An arginine on the target's C-terminal helix was the site's most distinctive residue, presenting a long, positively charged side chain beside a tyrosine and near a histidine. The target was a bacterial four helix bundle protein, and the binder was a nanobody. All structures and binding effects here were predicted by computation, and none was measured.

Target sequence: MKTFRTFRLASKFYKLCRALPLKGTMRDQLLRAASSIALNLAEGRGKSSLKDQRRFFHIALGSLRECQAIFILEELEESPAYKVLDSLGAHLYRLIQNMQ

Starting nanobody: EVQLQASGGGLVQPGGSLRLSCAASGITVSSAIMSWYRQAPGKQREVVATIYPDGSADYQDSVEGRFTISRDMAKNTVYLQMNSLKPEDTAVYFCNAIRVTAYLTDYWGQGTQVTVSS

Here is the predicted structure of the unmutated complex.
Amino acid sequence: MKTFRTFRLASKFYKLCRALPLKGTMRDQLLRAASSIALNLAEGRGKSSLKDQRRFFHIALGSLRECQAIFILEELEESPAYKVLDSLGAHLYRLIQNMQ
Amino acid sequence: EVQLQASGGGLVQPGGSLRLSCAASGITVSSAIMSWYRQAPGKQREVVATIYPDGSADYQDSVEGRFTISRDMAKNTVYLQMNSLKPEDTAVYFCNAIRVTAYLTDYWGQGTQVTVSS
């Protein structure tokens, strides 16, 4: 199931983020944004209308872009977490595109 | 300057096989969503197969088990192996790439004709 696959990637990404050598406010912001991807995927999947699902998936996409920005600011683009973030972004984009 | 060059189409009998190739430049196939689309006369363009950066793949129900999308990183090329071809697979096939980075942009190759007929 494509939504569950994307959720598993979001979960994997979150776990990798927890292991990063970030501290303080930037760590808190990353973990909030990373968890938001997974939680909004789960919330959207529970909605009965495609319009409601699409809204939550777009929130997840916004949180994903926030994670990308934090990785760029912290120069973590070579990390395994960033590779998973790229894959997660690809799958999330396709989920949203298929709802148009 | 992304360019996608699709080739490998042709005329084949039902039950036959073809392999389509999409050579990419200006984009790395392992960092993009790579897809094959097809368009039959009078029909809308439809996605046939997709390969994601992580190597996972999706297929249209009507081709699953018969078609395989793959890529060769050294040649920066994506393939569509089409087996057990049916007349309903007759279409122009297009290669598509979506760059996943900060700005998601579709890039399209020119089509290659596949015709399945006795």

Numbering runs sequentially along each chain, without an antibody scheme. Every substitution was in the nanobody, and each step was compared with the parent, meaning the best design up to that point.

## Step 1: I33V

I33 in CDR1 had no assignable contacts, because the starting nanobody could not be placed reliably on the target. With valine there, predicted affinity was lower than the parent's. The variant also lacked a dependable pose, so contacts could not explain the cost of the smaller side chain.

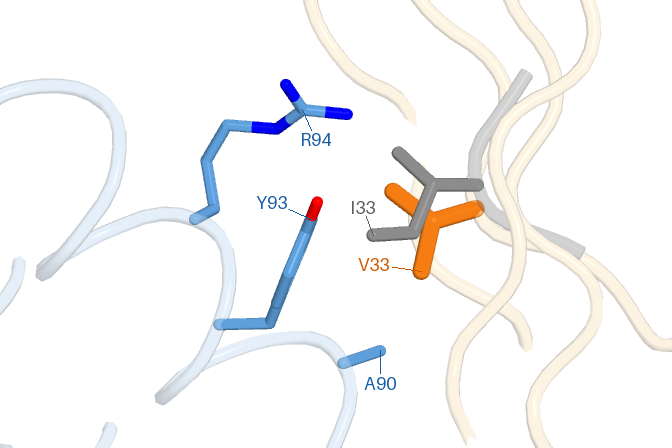
I33V near target A90, Y93 and R94, with the old side chain gray, the new one orange and target residues blue. Here and below, any dashes link polar atoms that lie close in one sampled model; the description keeps to bonds found in a majority of the models.

## Step 2: D54H

D54 in CDR2 likewise had no known partner. The histidine variant was predicted to bind less tightly than the parent. It exchanged a negative charge for a larger, mostly neutral ring, but its placement remained uncertain and offered no explanation.

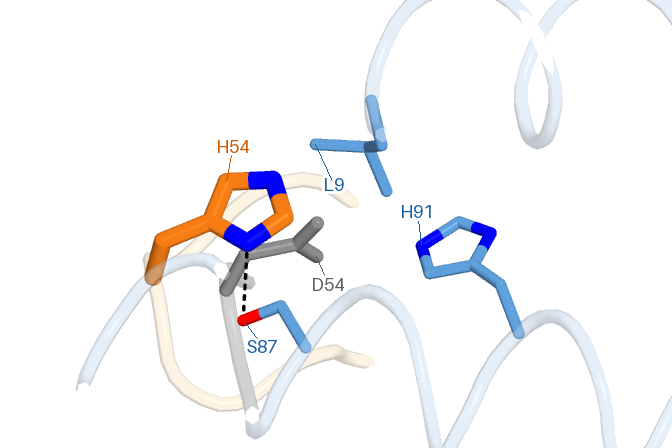
D54H near target L9, S87 and H91.

## Step 3: S56T+L104V

Neither S56 in CDR2 nor L104 in CDR3 had established contacts. Changing both made the nanobody a far better predicted binder, and the variant became the parent.

A well-defined pose appeared, with T56 against target H91 and V104 against target Y93. Both new side chains branch at the beta carbon, which may have supplied compact surfaces for those rings. This step alone could not divide the credit.

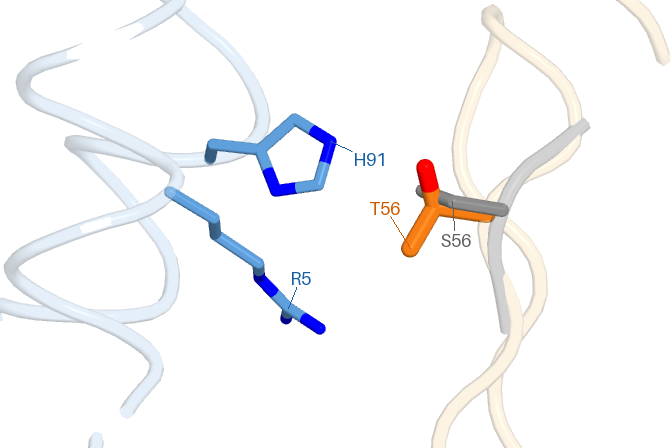
S56T with target R5 and H91.

## Step 4: Y52D+I98Q

Y52 in CDR2 lay against target A90, H91 and R94, while I98 in CDR3 touched target Y93. On this prediction, replacing both would make binding much weaker. The pose became unreliable. Trading an aromatic ring and a hydrophobic side chain for polar groups probably removed useful packing, though either substitution could have been responsible.

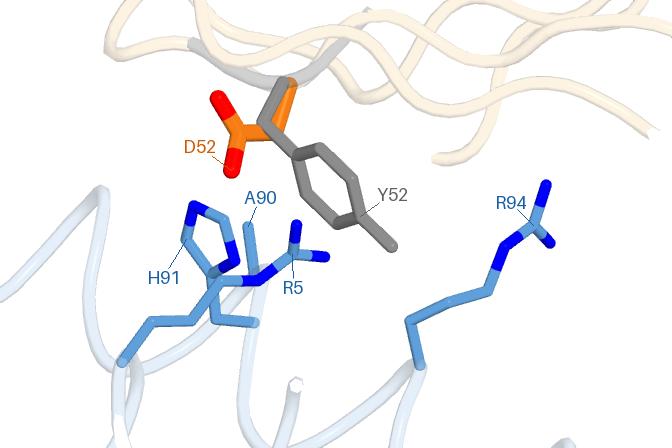
Y52D, with the variant laid onto the earlier design's pose, beside target R5, A90, H91 and R94.

## Step 5: I33A+V100G

I33 rested on target A90, and V100 in CDR3 rested on target Y93. The double variant's modelled grip loosened sharply, and no clear pose survived. Both substitutions stripped away nonpolar surface, and glycine may also have made CDR3 more flexible, but their effects were not separable.

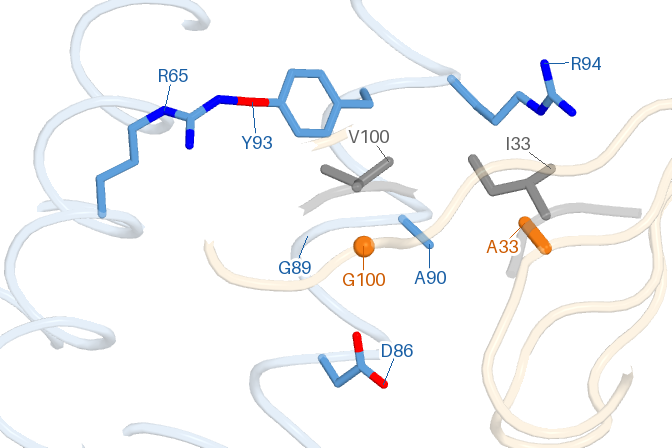
I33A+V100G near target R65, D86, G89, A90, Y93 and R94.

## Step 6: T50S

T50 in CDR2 formed a hydrogen bond with target R94. With serine, predicted affinity was higher, and T50S was carried forward.

S50 kept that bond. Elsewhere, the backbone of binder D54 gained a hydrogen bond to target S87, and binder V100 reached target G89. Dropping the methyl while keeping the hydroxyl may have let the surfaces settle closer together.

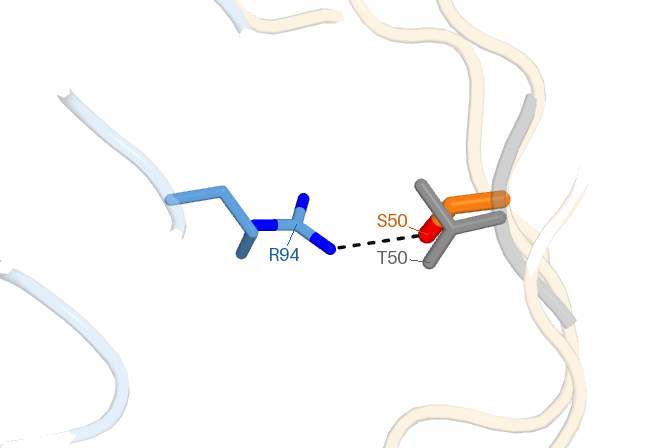
T50S with target R94.

## Step 7: D58E

D58 in CDR2 formed salt bridges with target K2 and R5. The glutamate variant was predicted to bind less tightly than the parent. E58 preserved the bridges and added packing against R5, so the contacts did not explain the decline. The longer side chain may have been more costly to hold in place.

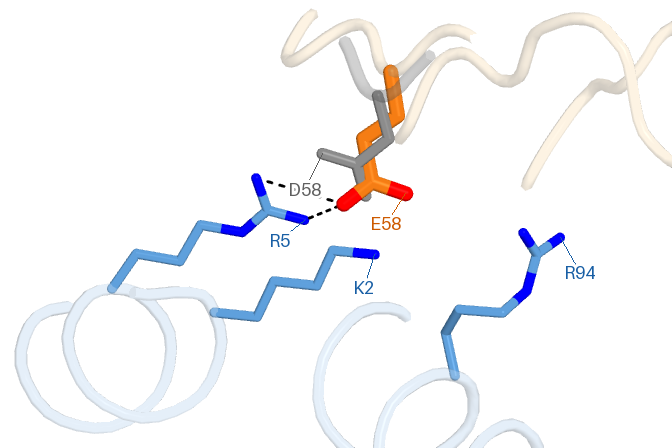
D58E with target K2, R5 and R94.

## Step 8: S31V

S31 in CDR1 only grazed target D86. Relative to the parent, valine gave a roughly equivalent predicted binder and was not kept. V31 made similarly marginal contact, as might be expected of a short nonpolar group near a carboxylate. Binder R99 gained a salt bridge to D86 without a clear overall benefit.

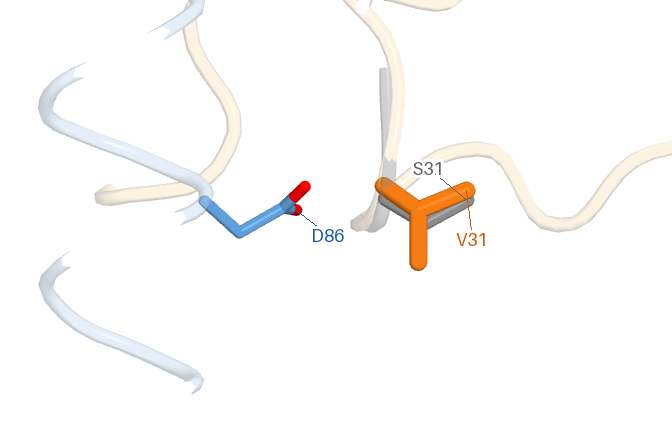
S31V with target D86.

## Step 9: S50T+T56S

S50 was hydrogen-bonded to target R94, and T56 touched target R5 and H91. Reverting both was predicted to make binding much weaker, and the pose was no longer dependable.

This variant differed from the well-placed step 3 design only at position 56. That comparison suggested the threonine methyl helped seat CDR2, and showed that L104V alone had not been enough to define the pose.

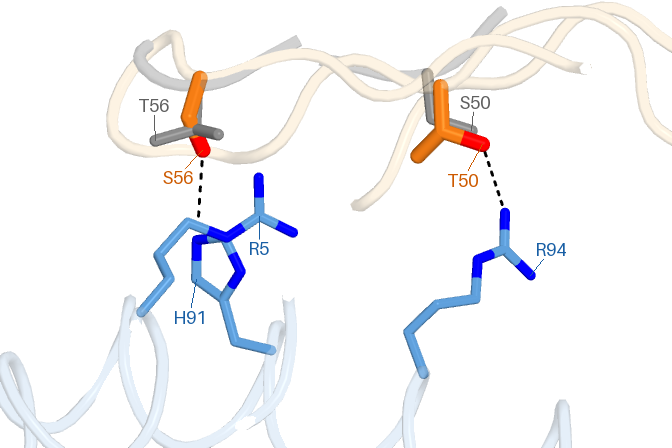
S50T+T56S near target R5, H91 and R94.

## Step 10: V104L

V104 sat against target Y93. When leucine was restored, the computed grip loosened. L104 found no consistent partner, while binder I33 lost contact with target R94 and binder V100 lost Y93. The shorter valine apparently fitted better and helped other residues stay in place, so both step 3 substitutions seemed to contribute.

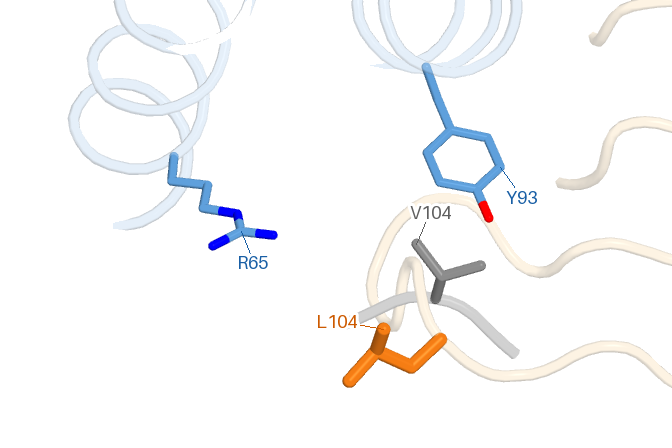
V104L with target R65 and Y93.

## Step 11: Y52L

Y52 spanned target A90, H91 and R94. With leucine, predicted affinity was far below the parent's. L52 still touched A90 and H91 but missed R94, and binder D54 lost its backbone hydrogen bond to target S87. Hydrophobicity alone seemed insufficient, perhaps because a broad aromatic ring can lie along an arginine in a way leucine cannot.

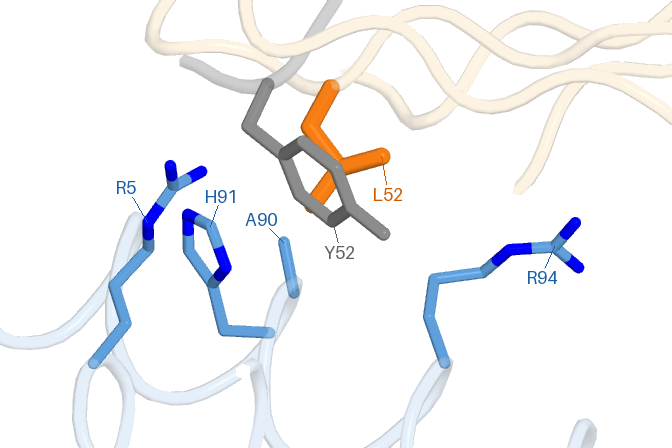
Y52L with target R5, A90, H91 and R94.

## Step 12: S50E

S50 offered its hydroxyl to target R94. The glutamate variant was predicted to bind less tightly, even though E50 lay against R94 and formed a salt bridge with it. Since serine had also outperformed threonine, space was plausibly limited here. Crowding and the cost of removing water from a carboxylate could have outweighed the charge pairing.

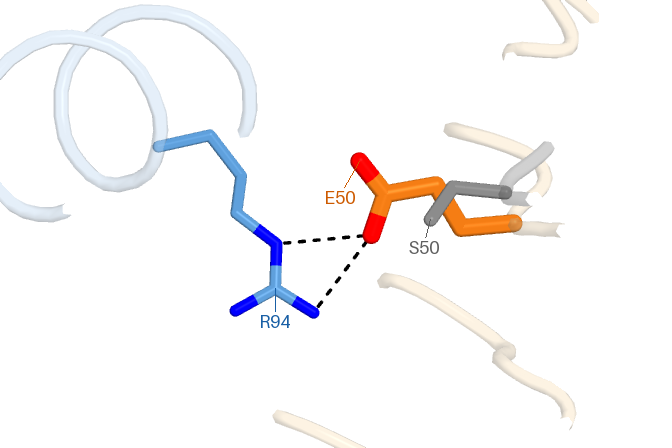
S50E with target R94.

## Step 13: S31R

S31 was still only brushing target D86. Arginine made the nanobody a better predicted binder, and this variant became the parent. R31 formed a salt bridge with D86. It probably supplied the reach and positive charge that both serine and valine lacked.

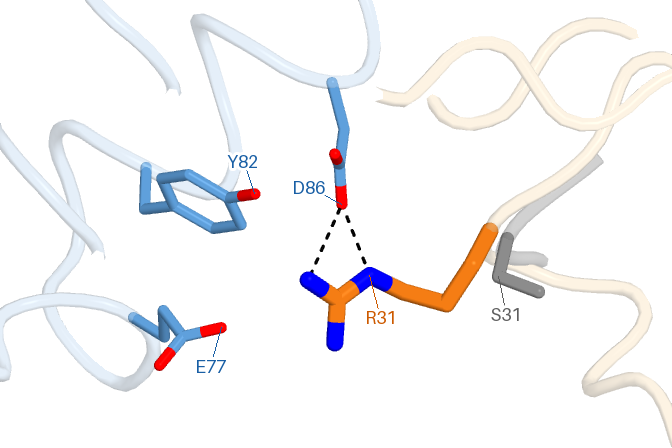
S31R with target E77, Y82 and D86.

## Step 14: Y52E+A102W

Y52 covered target A90, H91 and R94, while A102 in CDR3 made a backbone hydrogen bond to target R65. On this prediction, the pair of substitutions would make binding much weaker.

The pose shifted. E52 hydrogen-bonded to target S87 and H91, and W102 only skimmed target R65 and I72. Binder R31 gained a hydrogen bond to the backbone of target E77 and a salt bridge to E78, and binder I33 met H91. However, binder I33 and S50 both lost R94, and binder P53 left target A90. The new contacts apparently could not replace that central packing, though neither substitution could be blamed individually.

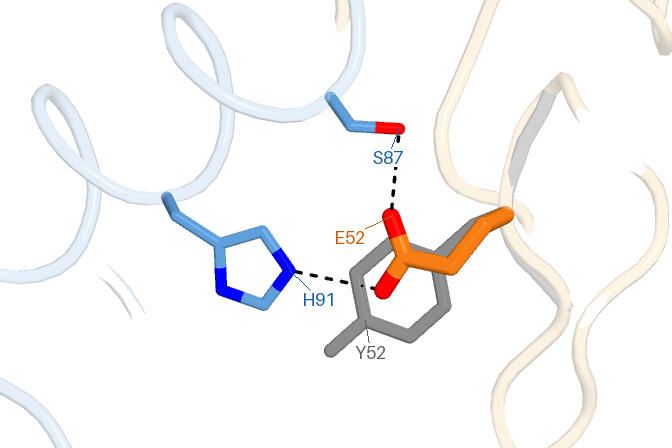
Y52E, with the old binder laid onto the new pose, beside target S87 and H91.

## Step 15: D58R

D58 was paired with target K2 and R5. With arginine, the predicted grip loosened greatly and the nanobody could not be placed reliably. A positive charge facing these basic residues probably turned attraction into repulsion. Together with D58E, this pointed to a preference for a short acidic side chain.

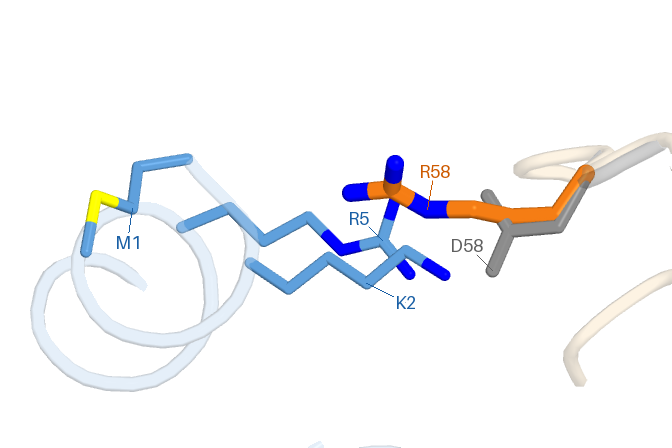
D58R, with the variant laid onto the earlier design's pose, beside target M1, K2 and R5.

## Step 16: I33L

I33 touched target A90 and R94. With leucine, predicted affinity was higher, and I33L joined the parent. L33 kept R94 but gave up A90, so added contacts did not explain the gain. Moving the branch farther from the backbone may have improved the fit against the arginine, consistent with the shorter, beta-branched valine faring poorly.

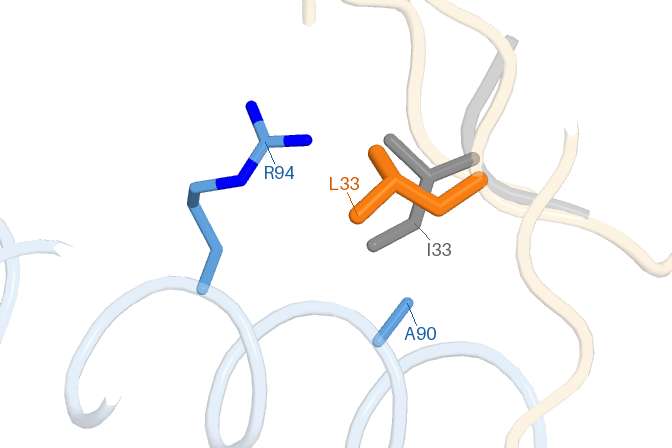
I33L with target A90 and R94.

## Step 17: Y52I

Y52 again lay across target A90, H91 and R94. The isoleucine variant was predicted to bind far less tightly, and it had no trustworthy pose. As with leucine, an aliphatic side chain seemed unable to stand in for tyrosine, although neither variant separated the role of the ring from that of its hydroxyl.

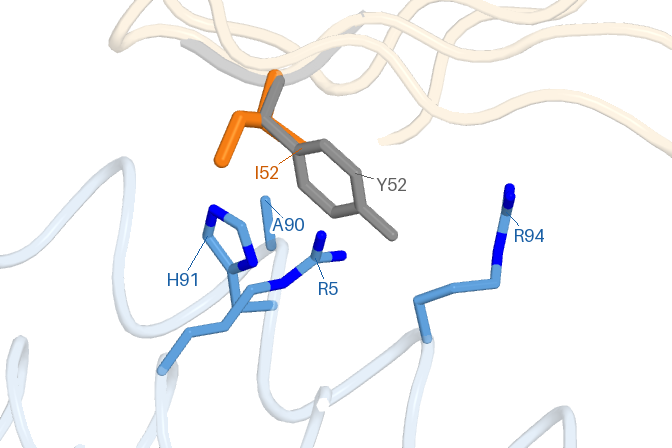
Y52I, with the variant laid onto the earlier design's pose, beside target R5, A90, H91 and R94.

## Step 18: S35Y

S35 in CDR1 was hydrogen-bonded to target R94. Relative to the parent, tyrosine made a much poorer predicted binder.

Y35 leaned on R94 in place of that bond, and binder L33 lost its contact with the arginine. Binder Y52 gained hydrogen bonds to target R5 and R94, and binder D58 gained a salt bridge to R94. The bulky ring probably pushed R94 into a less favorable arrangement despite these additions.

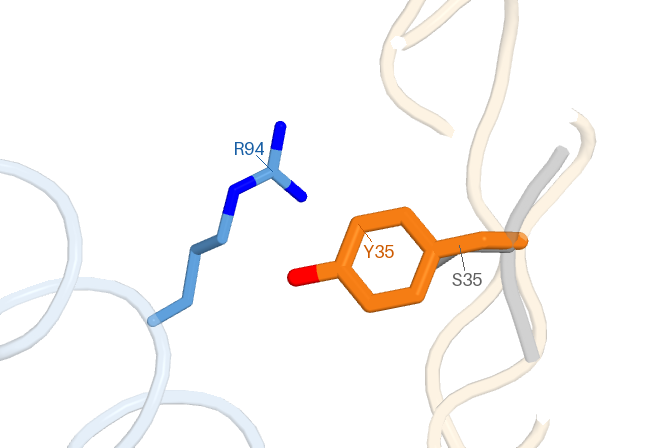
S35Y with target R94.

## Step 19: L33K+P53V

L33 rested against target R94, and P53 in CDR2 against target S87 and A90. The two substitutions were predicted to make binding much weaker, and no reliable pose remained. Lysine may have been repelled by R94, while losing proline may have relaxed the CDR2 turn. Their separate effects were unknown.

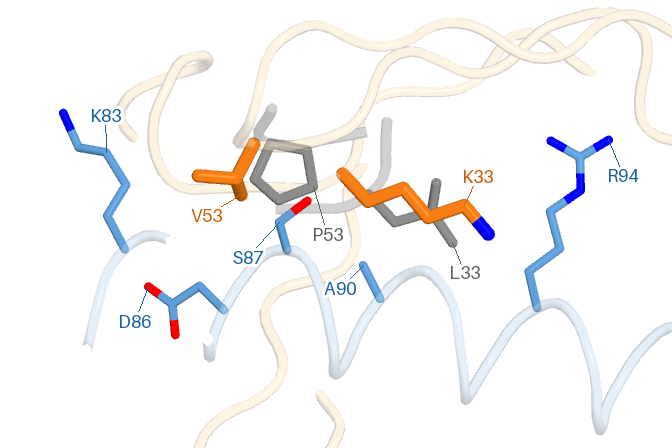
L33K+P53V near target K83, D86, S87, A90 and R94.

## What the predictions favored

The best design was the step 16 variant, carrying S31R+I33L+T50S+S56T+L104V. It had a confidently modelled interface and was predicted to bind far better than the start.

Final nanobody: EVQLQASGGGLVQPGGSLRLSCAASGITVSRALMSWYRQAPGKQREVVASIYPDGTADYQDSVEGRFTISRDMAKNTVYLQMNSLKPEDTAVYFCNAIRVTAYVTDYWGQGTQVTVSS

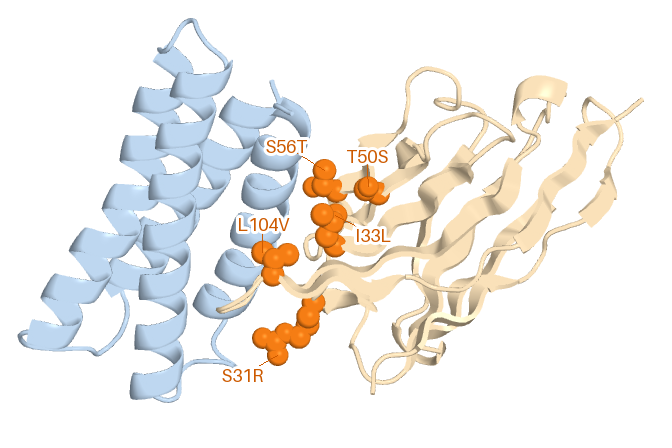
The whole final complex, with the target pale blue, the binder pale orange and side chains that differ from the start as orange spheres.

The predictions favored surrounding target R94 with small hydroxyl side chains at binder positions 35 and 50, leucine at 33 and tyrosine at 52. That tyrosine also covered target A90 and H91, and every variant lacking it fared far worse. Nearby, binder P53 touched target S87 and A90, D54 hydrogen-bonded to S87 and H91, and T56 rested against H91.

Target Y93 was met by compact hydrophobic side chains, binder I98, V100 and V104, with valine preferred over leucine at 104. The backbones of V100 and A102 added hydrogen bonds to target Q68 and R65, respectively. At the edges, the predictions favored complementary charges: aspartate at binder 58 for target K2 and R5, and arginine at binder 31, which in the final design bridged to target E78 as well as D86.

They disfavored extra bulk at binder 35 or 50, aliphatic replacements for Y52, and a longer or positive side chain at 58. A new salt bridge was no guarantee of better predicted binding, especially when it came with changes to the close fit around target R94.